Interviewer: The site on this antibiotic biosynthesis monooxygenase, from the Rhizobium/Agrobacterium group, mixes hydrophobic side chains with polar and charged ones, mostly on helices. How does a nanobody cover the greasy parts without stranding their polar neighbours?

The target is: MLKVIAQDFIRPEAVEIVMPLYRELVEKTKQEKLCIAYDLFVDQKDPGHFIFVEEWPDRAALDAHCATEHFTRLVPLINQHQWQEGSFILMDGFDPAT

The starting nanobody is: QWQLVESGGGLVQAGGSLRLSCTASGFTVSTNWMGWYRQTAGNEREWVAFIVSSGKIYYADSVKGRFTISRDNAKNTVYLQMNSLKPEDTAVYYCATMYRGYHGIASWGQGTPVTVSS

Predicted starting complex, target first:
Amino acid sequence: MLKVIAQDFIRPEAVEIVMPLYRELVEKTKQEKLCIAYDLFVDQKDPGHFIFVEEWPDRAALDAHCATEHFTRLVPLINQHQWQEGSFILMDGFDPAT
Amino acid sequence: QWQLVESGGGLVQAGGSLRLSCTASGFTVSTNWMGWYRQTAGNEREWVAFIVSSGKIYYADSVKGRFTISRDNAKNTVYLQMNSLKPEDTAVYYCATMYRGYHGIASWGQGTPVTVSS
């Protein structure tokens, strides 16, 4: 299993523009056969700081997600409004029983 | 450091053609997502095209059928072939890279100006 945190930094004045793009991205991503989890959060201290928490079976599934029509159409449009480089963390599960 | 250097911009008459080049250093174009944005004075950048690591290609509706993105992995370079140019295509064109799986542009070029005269 592959867990992901991704962060976007959008200009605060563009939040209303990107919200429908993010809504469609999340809705269509959750319909992908290999999507285990795809949740979007907003930082309480910065309305332009969007945080994705994702789960995929493996790296190949994540690569396939990034090749979908909705990702390849919507993400470039969202990126028009970024003010800072995003970040991306691939994570392993921590299992205290092992 | 990741760097992108654009070239090939200039003045061209409407209906003409122009090819932009973007050479990358510090990373490999074939393993990252490469694209073009353009910007007119007083506006935000507008997405134009990108090519993903698998070689799939995507265009904005305003340029479909007129612009072609391609890459040459041996030269670590991406191209934007612009045909049937219109005055509305006048802009500064920026090469951009997006790390696979990231949201957001990881690196921008300095831009190459394109002017299309009527």

Designer: It needs side chains that match in both shape and chemistry. All structures and binding effects here are computed, not measured. Each mutant builds on the best design so far and is compared with it. Numbering runs sequentially along each chain, not by an antibody scheme.

Interviewer: Take F to L at position 50 and Y to V at position 99. F50, in CDR2, rests on the target's P76, and Y99, in CDR3, on its F88. Does this mutant gain or lose affinity?

Designer: It is predicted to lose a great deal, and has no reliable bound structure. Shrinking two aromatics may remove too much contact, but neither mutation can be blamed alone.

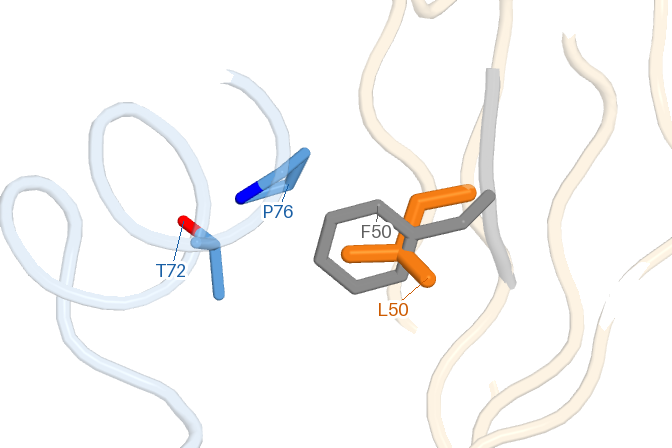
F to L at position 50, overlaid on the earlier pose, with the old side chain gray, the new one orange and target T72 and P76 blue. Throughout, dashed lines are the polar contacts of just the one model drawn; some don't hold up in repeat predictions, and the text doesn't count them.

Interviewer: A106 in CDR3 only grazes the target's E85. How would binding shift with A to V at position 106?

Designer: It would likely weaken sharply, with no dependable placement predicted. So slight a contact doesn't explain that, though a branched side chain might disturb the loop.

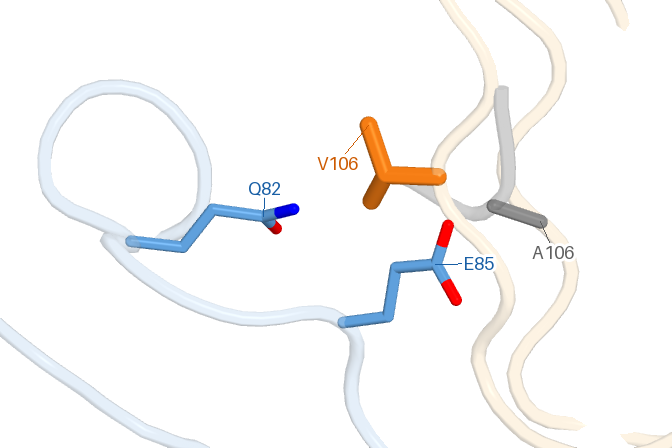
A to V at position 106, overlaid on the earlier pose near target Q82 and E85.

Interviewer: W33 in CDR1 lies against the target's C66, F71 and T72, and Y58 in CDR2 also meets T72. What do W to V at position 33 and Y to Q at position 58 do to the interaction?

Designer: They are predicted to loosen it, and the new contacts are uncertain. Losing both rings may leave that helical surface poorly covered.

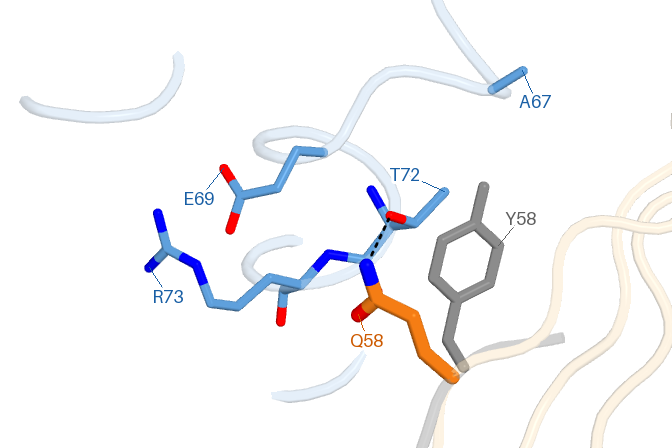
Y to Q at position 58, with target A67, E69, T72 and R73.

Interviewer: Besides Y58 on the target's T72, the binder has R100 in CDR3, salt-bridged to target D63 but close to target R59. What happens with Y to N at position 58 and R to N at position 100?

Designer: Predicted binding goes up, and both mutations carry forward. N58 keeps the T72 contact and hydrogen-bonds to its side chain and backbone, while N100 only brushes R59 and D63. The binder's W47 also reaches target L77, and its K56 bonds to T72. New hydrogen bonds, relief of charge repulsion, or both could account for the gain.

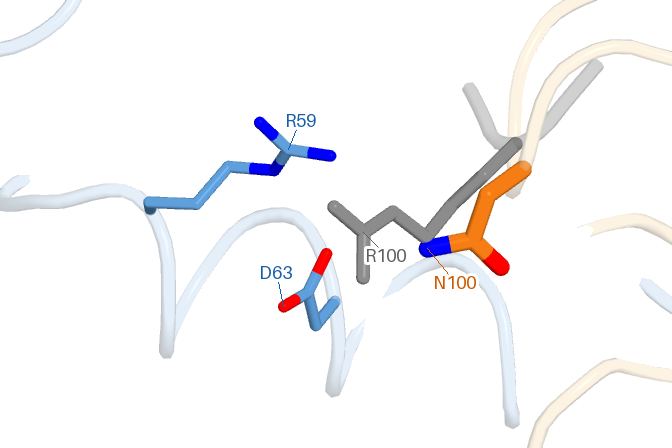
R to N at position 100, with target R59 and D63.

Interviewer: Is F to R at position 50, replacing the ring on the target's P76, good or bad for binding?

Designer: Very bad, in the prediction, and no trustworthy complex emerges. Proline's ring offers a nonpolar surface, so a charge placed against it probably goes uncompensated.

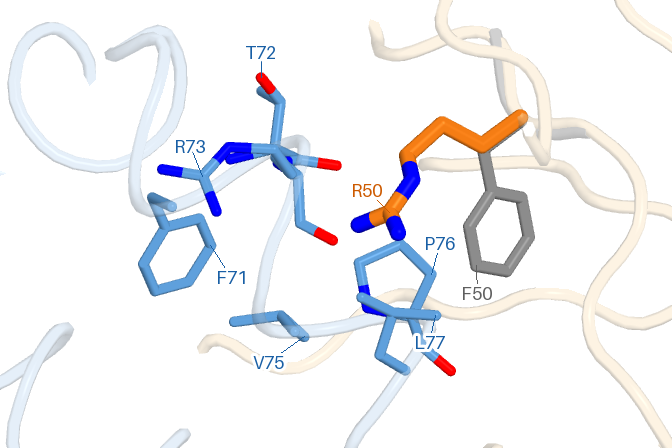
F to R at position 50, overlaid on the earlier pose near target T72, R73 and P76.

Interviewer: G104 in CDR3 lightly touches the target's D8, N79 and Q82. Tell me what G to H at position 104 does to affinity.

Designer: It leaves predicted affinity about unchanged, so glycine stays. The histidine lies along the target's E85, G86 and S87 and hydrogen-bonds to the G86 backbone. Perhaps the cost of pulling polar groups out of water offsets those contacts.

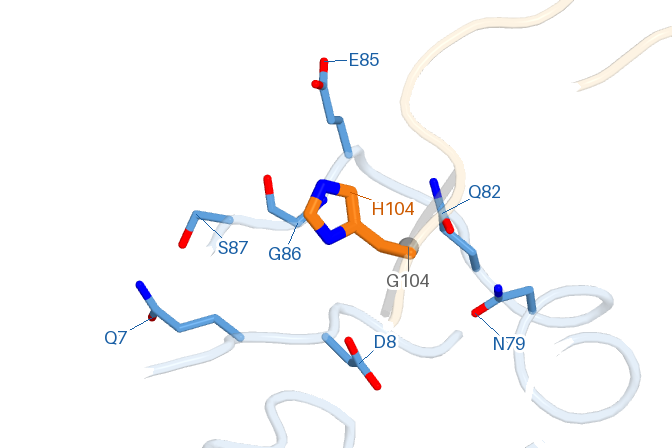
G to H at position 104, with target D8, E85, G86 and S87.

Interviewer: K56 in CDR2 hydrogen-bonds to the target's T72 and A67 backbone. Does K to L at position 56 gain or lose affinity?

Designer: The expected loss is large, with no convincing bound arrangement. This spot may suit a flexible side chain with a polar tip better than a branched hydrocarbon.

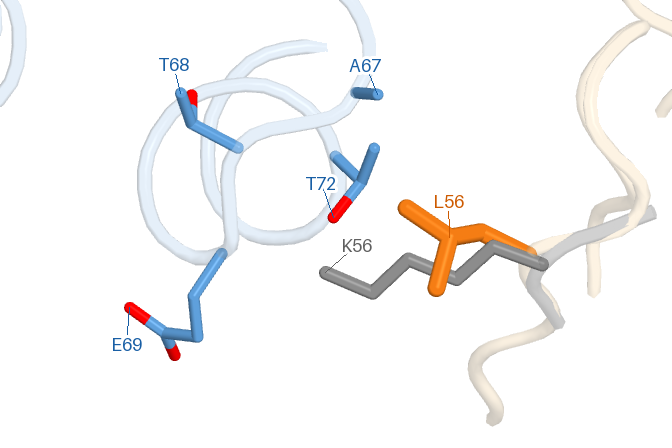
K to L at position 56, overlaid on the earlier pose near target A67, E69 and T72.

Interviewer: The binder's W33 now spans the target's C66, F71, T72, V75 and P76. How would binding shift with W to I at position 33?

Designer: It is predicted to strengthen, making this the best design so far. I33 touches just C66 and F71, while the binder's V52 gains target A67 and its N100 gains target F88. Binder K56 loses its bond to T72, N58 its bond to that residue's backbone, and H103 its contact with F71. The contacts alone don't explain the gain; a smaller hydrophobe may let the loops seat better.

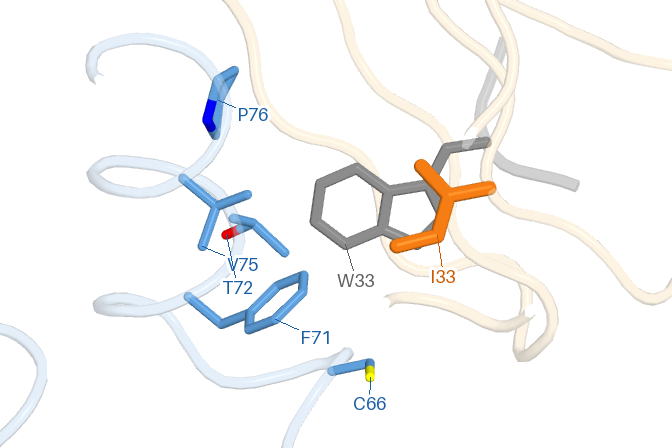
W to I at position 33, with target C66, F71, T72, V75 and P76.

Interviewer: In CDR3, M98 touches the target's V75, while I105 rests on its N79 and makes a backbone hydrogen bond to its Q82. What do M to N at position 98 and I to L at position 105 do to the interaction?

Designer: They loosen the modelled interaction severely, leaving the pose unresolved. A polar amide beside valine, altered branching at 105, or both could be responsible.

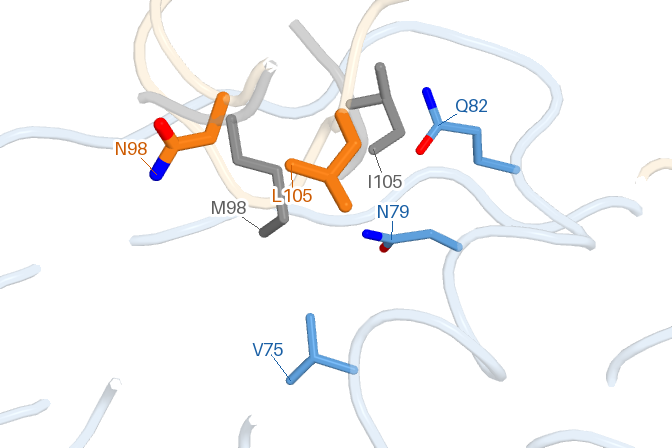
M to N at position 98 and I to L at position 105, overlaid on the earlier pose near target V75, N79 and Q82.

Interviewer: S54 in CDR2 skims the target's A67, and Y102 in CDR3 meets its L62 and F88. What happens with S to K at position 54 and Y to F at position 102?

Designer: Predicted binding goes down. K54 lies against target D63, and F102 keeps F88 but not L62. The binder's N100 trades its F88 contact for a hydrogen bond to D63. The missing hydroxyl or the added charge may matter, but this pair can't separate them.

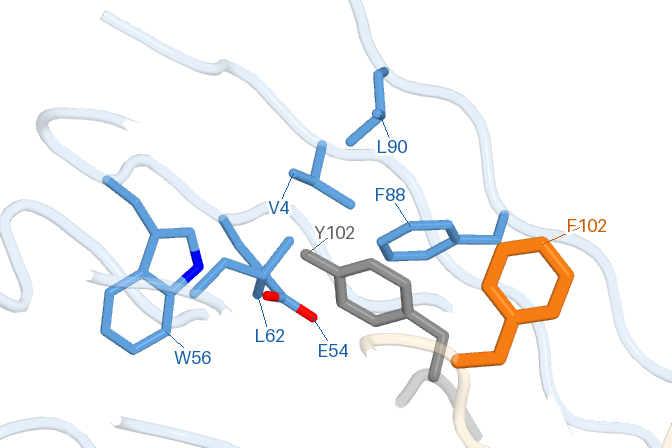
Y to F at position 102, with target L62 and F88.

Interviewer: Again the serine skimming target A67: is S to T at position 54 good or bad?

Designer: Neither, by the prediction, so serine stays. T54 only grazes the target's D63 and A67, and binder N100 makes the same trade. An extra methyl at the rim probably matters little.

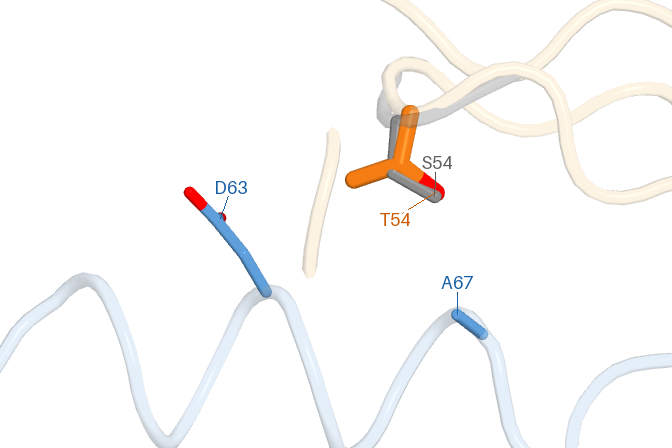
S to T at position 54, with target D63 and A67.

Interviewer: The binder's F50 still rests on target P76. Tell me what F to L at position 50 does to affinity by itself.

Designer: It raises predicted affinity, and leucine is kept. L50 touches target T72 as well as P76, so a smaller aliphatic group may fit this helix better. The earlier loss with this mutation could reflect its partner at 99 or the different background.

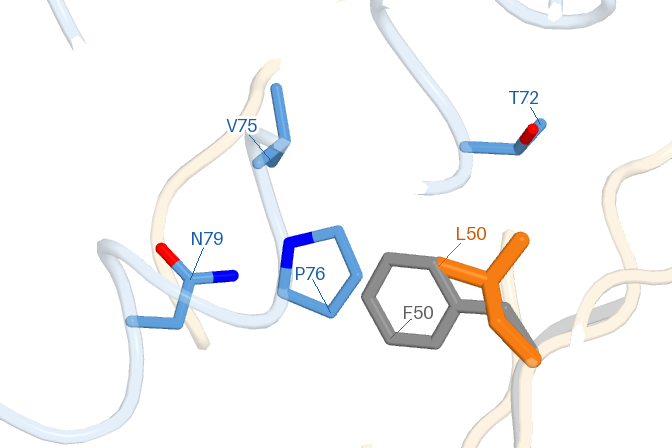
F to L at position 50, with target T72, V75, P76 and N79.

Interviewer: The binder's N58 touches and hydrogen-bonds to target T72. Does N to L at position 58 gain or lose affinity?

Designer: It loses heavily in the prediction, with no credible pose. Leucine is similar in size, but its side chain cannot hydrogen-bond, which suggests that polarity matters here.

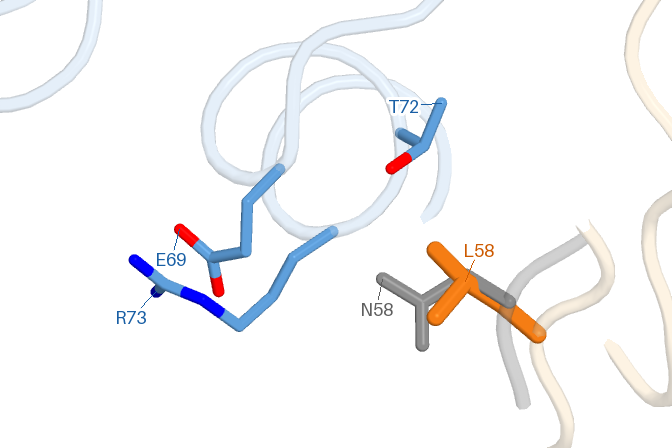
N to L at position 58, with target E69, T72 and R73.

Interviewer: Binder I33 now touches target F71, while binder N100 hydrogen-bonds to target D63 and, through its own backbone, to target R59. How would binding shift with I to W at position 33 and N to R at position 100?

Designer: It is expected to weaken greatly. W33 regains target C66 and T72, but R100 sits near R59 without its old salt bridge. The binder's W47 and V52 also lose packing against target Q80 and A67. Repulsion and bulk may both contribute.

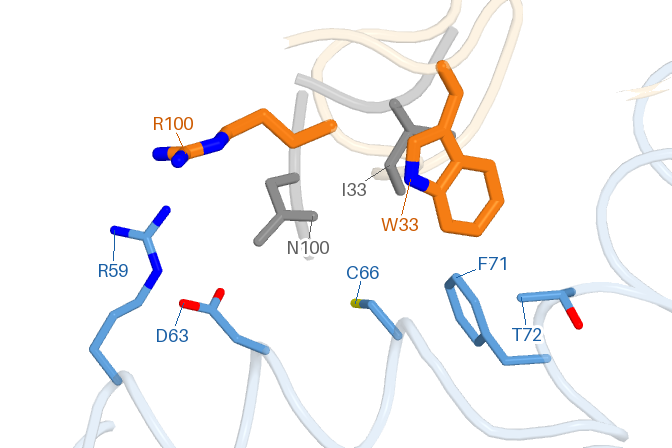
I to W at position 33 and N to R at position 100, with target R59, D63, C66, F71 and T72.

Interviewer: Binder N58 bonds to target T72, and binder I105 lies against target N79 and Q82, with a backbone bond to the latter. What do N to S at position 58 and I to T at position 105 do?

Designer: They loosen the computed interaction drastically, and the new contacts can't be trusted. Serine may be too short to reach, or threonine may offer too little nonpolar surface.

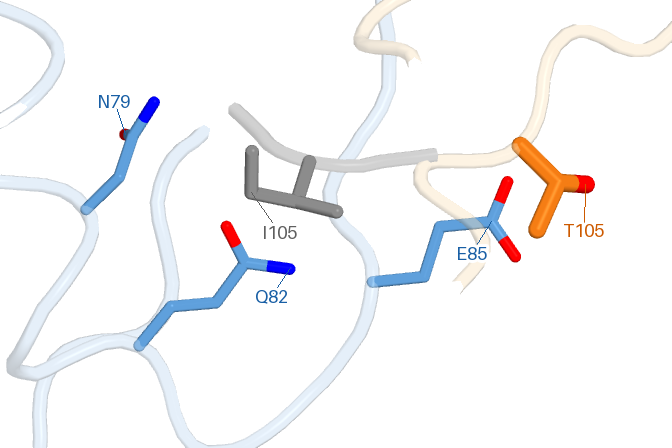
I to T at position 105, overlaid on the earlier pose near target N79, Q82 and E85.

Interviewer: What happens with L to Y at position 50, where leucine touches the target's T72 and P76?

Designer: Predicted binding goes far down. Tyrosine touches the same residues, but the pose shifts and binder E44 loses its packing against target H81. Since phenylalanine is tolerated earlier, the hydroxyl's added length or polarity may be the trouble.

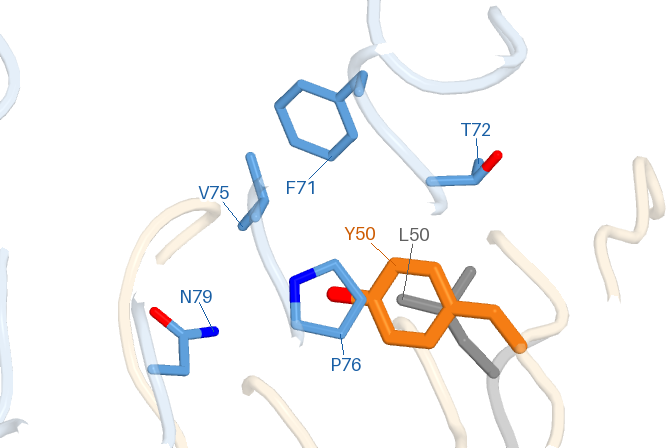
L to Y at position 50, with target F71, T72, V75 and P76.

Interviewer: Which design comes out best?

Designer: The one with W to I at position 33, F to L at position 50, Y to N at position 58 and R to N at position 100. It is predicted to bind far better than the start, with a confidently modelled interface.

Its sequence is: QWQLVESGGGLVQAGGSLRLSCTASGFTVSTNIMGWYRQTAGNEREWVALIVSSGKINYADSVKGRFTISRDNAKNTVYLQMNSLKPEDTAVYYCATMYNGYHGIASWGQGTPVTVSS

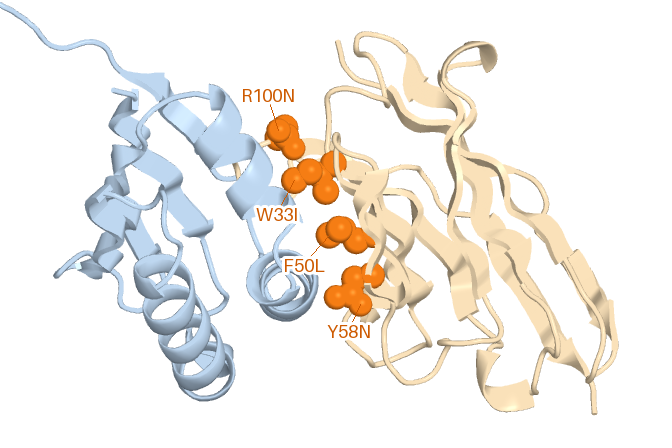
The whole final complex, with the target pale blue, the binder pale orange and side chains that differ from the start as orange spheres.

Interviewer: So what does this target want from a binder?

Designer: The predictions favor moderately sized hydrophobes over the target's F71, V75 and P76, supplied by binder I33, L50 and M98. Around them they favor polar groups: binder N58 at target T72, K56 beside target A67, and a neutral N100 by target R59 and D63.

In CDR3, Y102 lies along the target's G86 to F88, H103 reaches its D8 and F52, and I105 meets its N79 and Q82. Framework Y37 and W47 cover the target's helix around P76 and Q80, and E44 salt-bridges to target R11. No single mutation tests any of those residues.

The predictions argue against arginine or tyrosine at binder position 50, leucine at 56 or 58, and valine at 106. They favor matching size and polarity over simply adding contacts.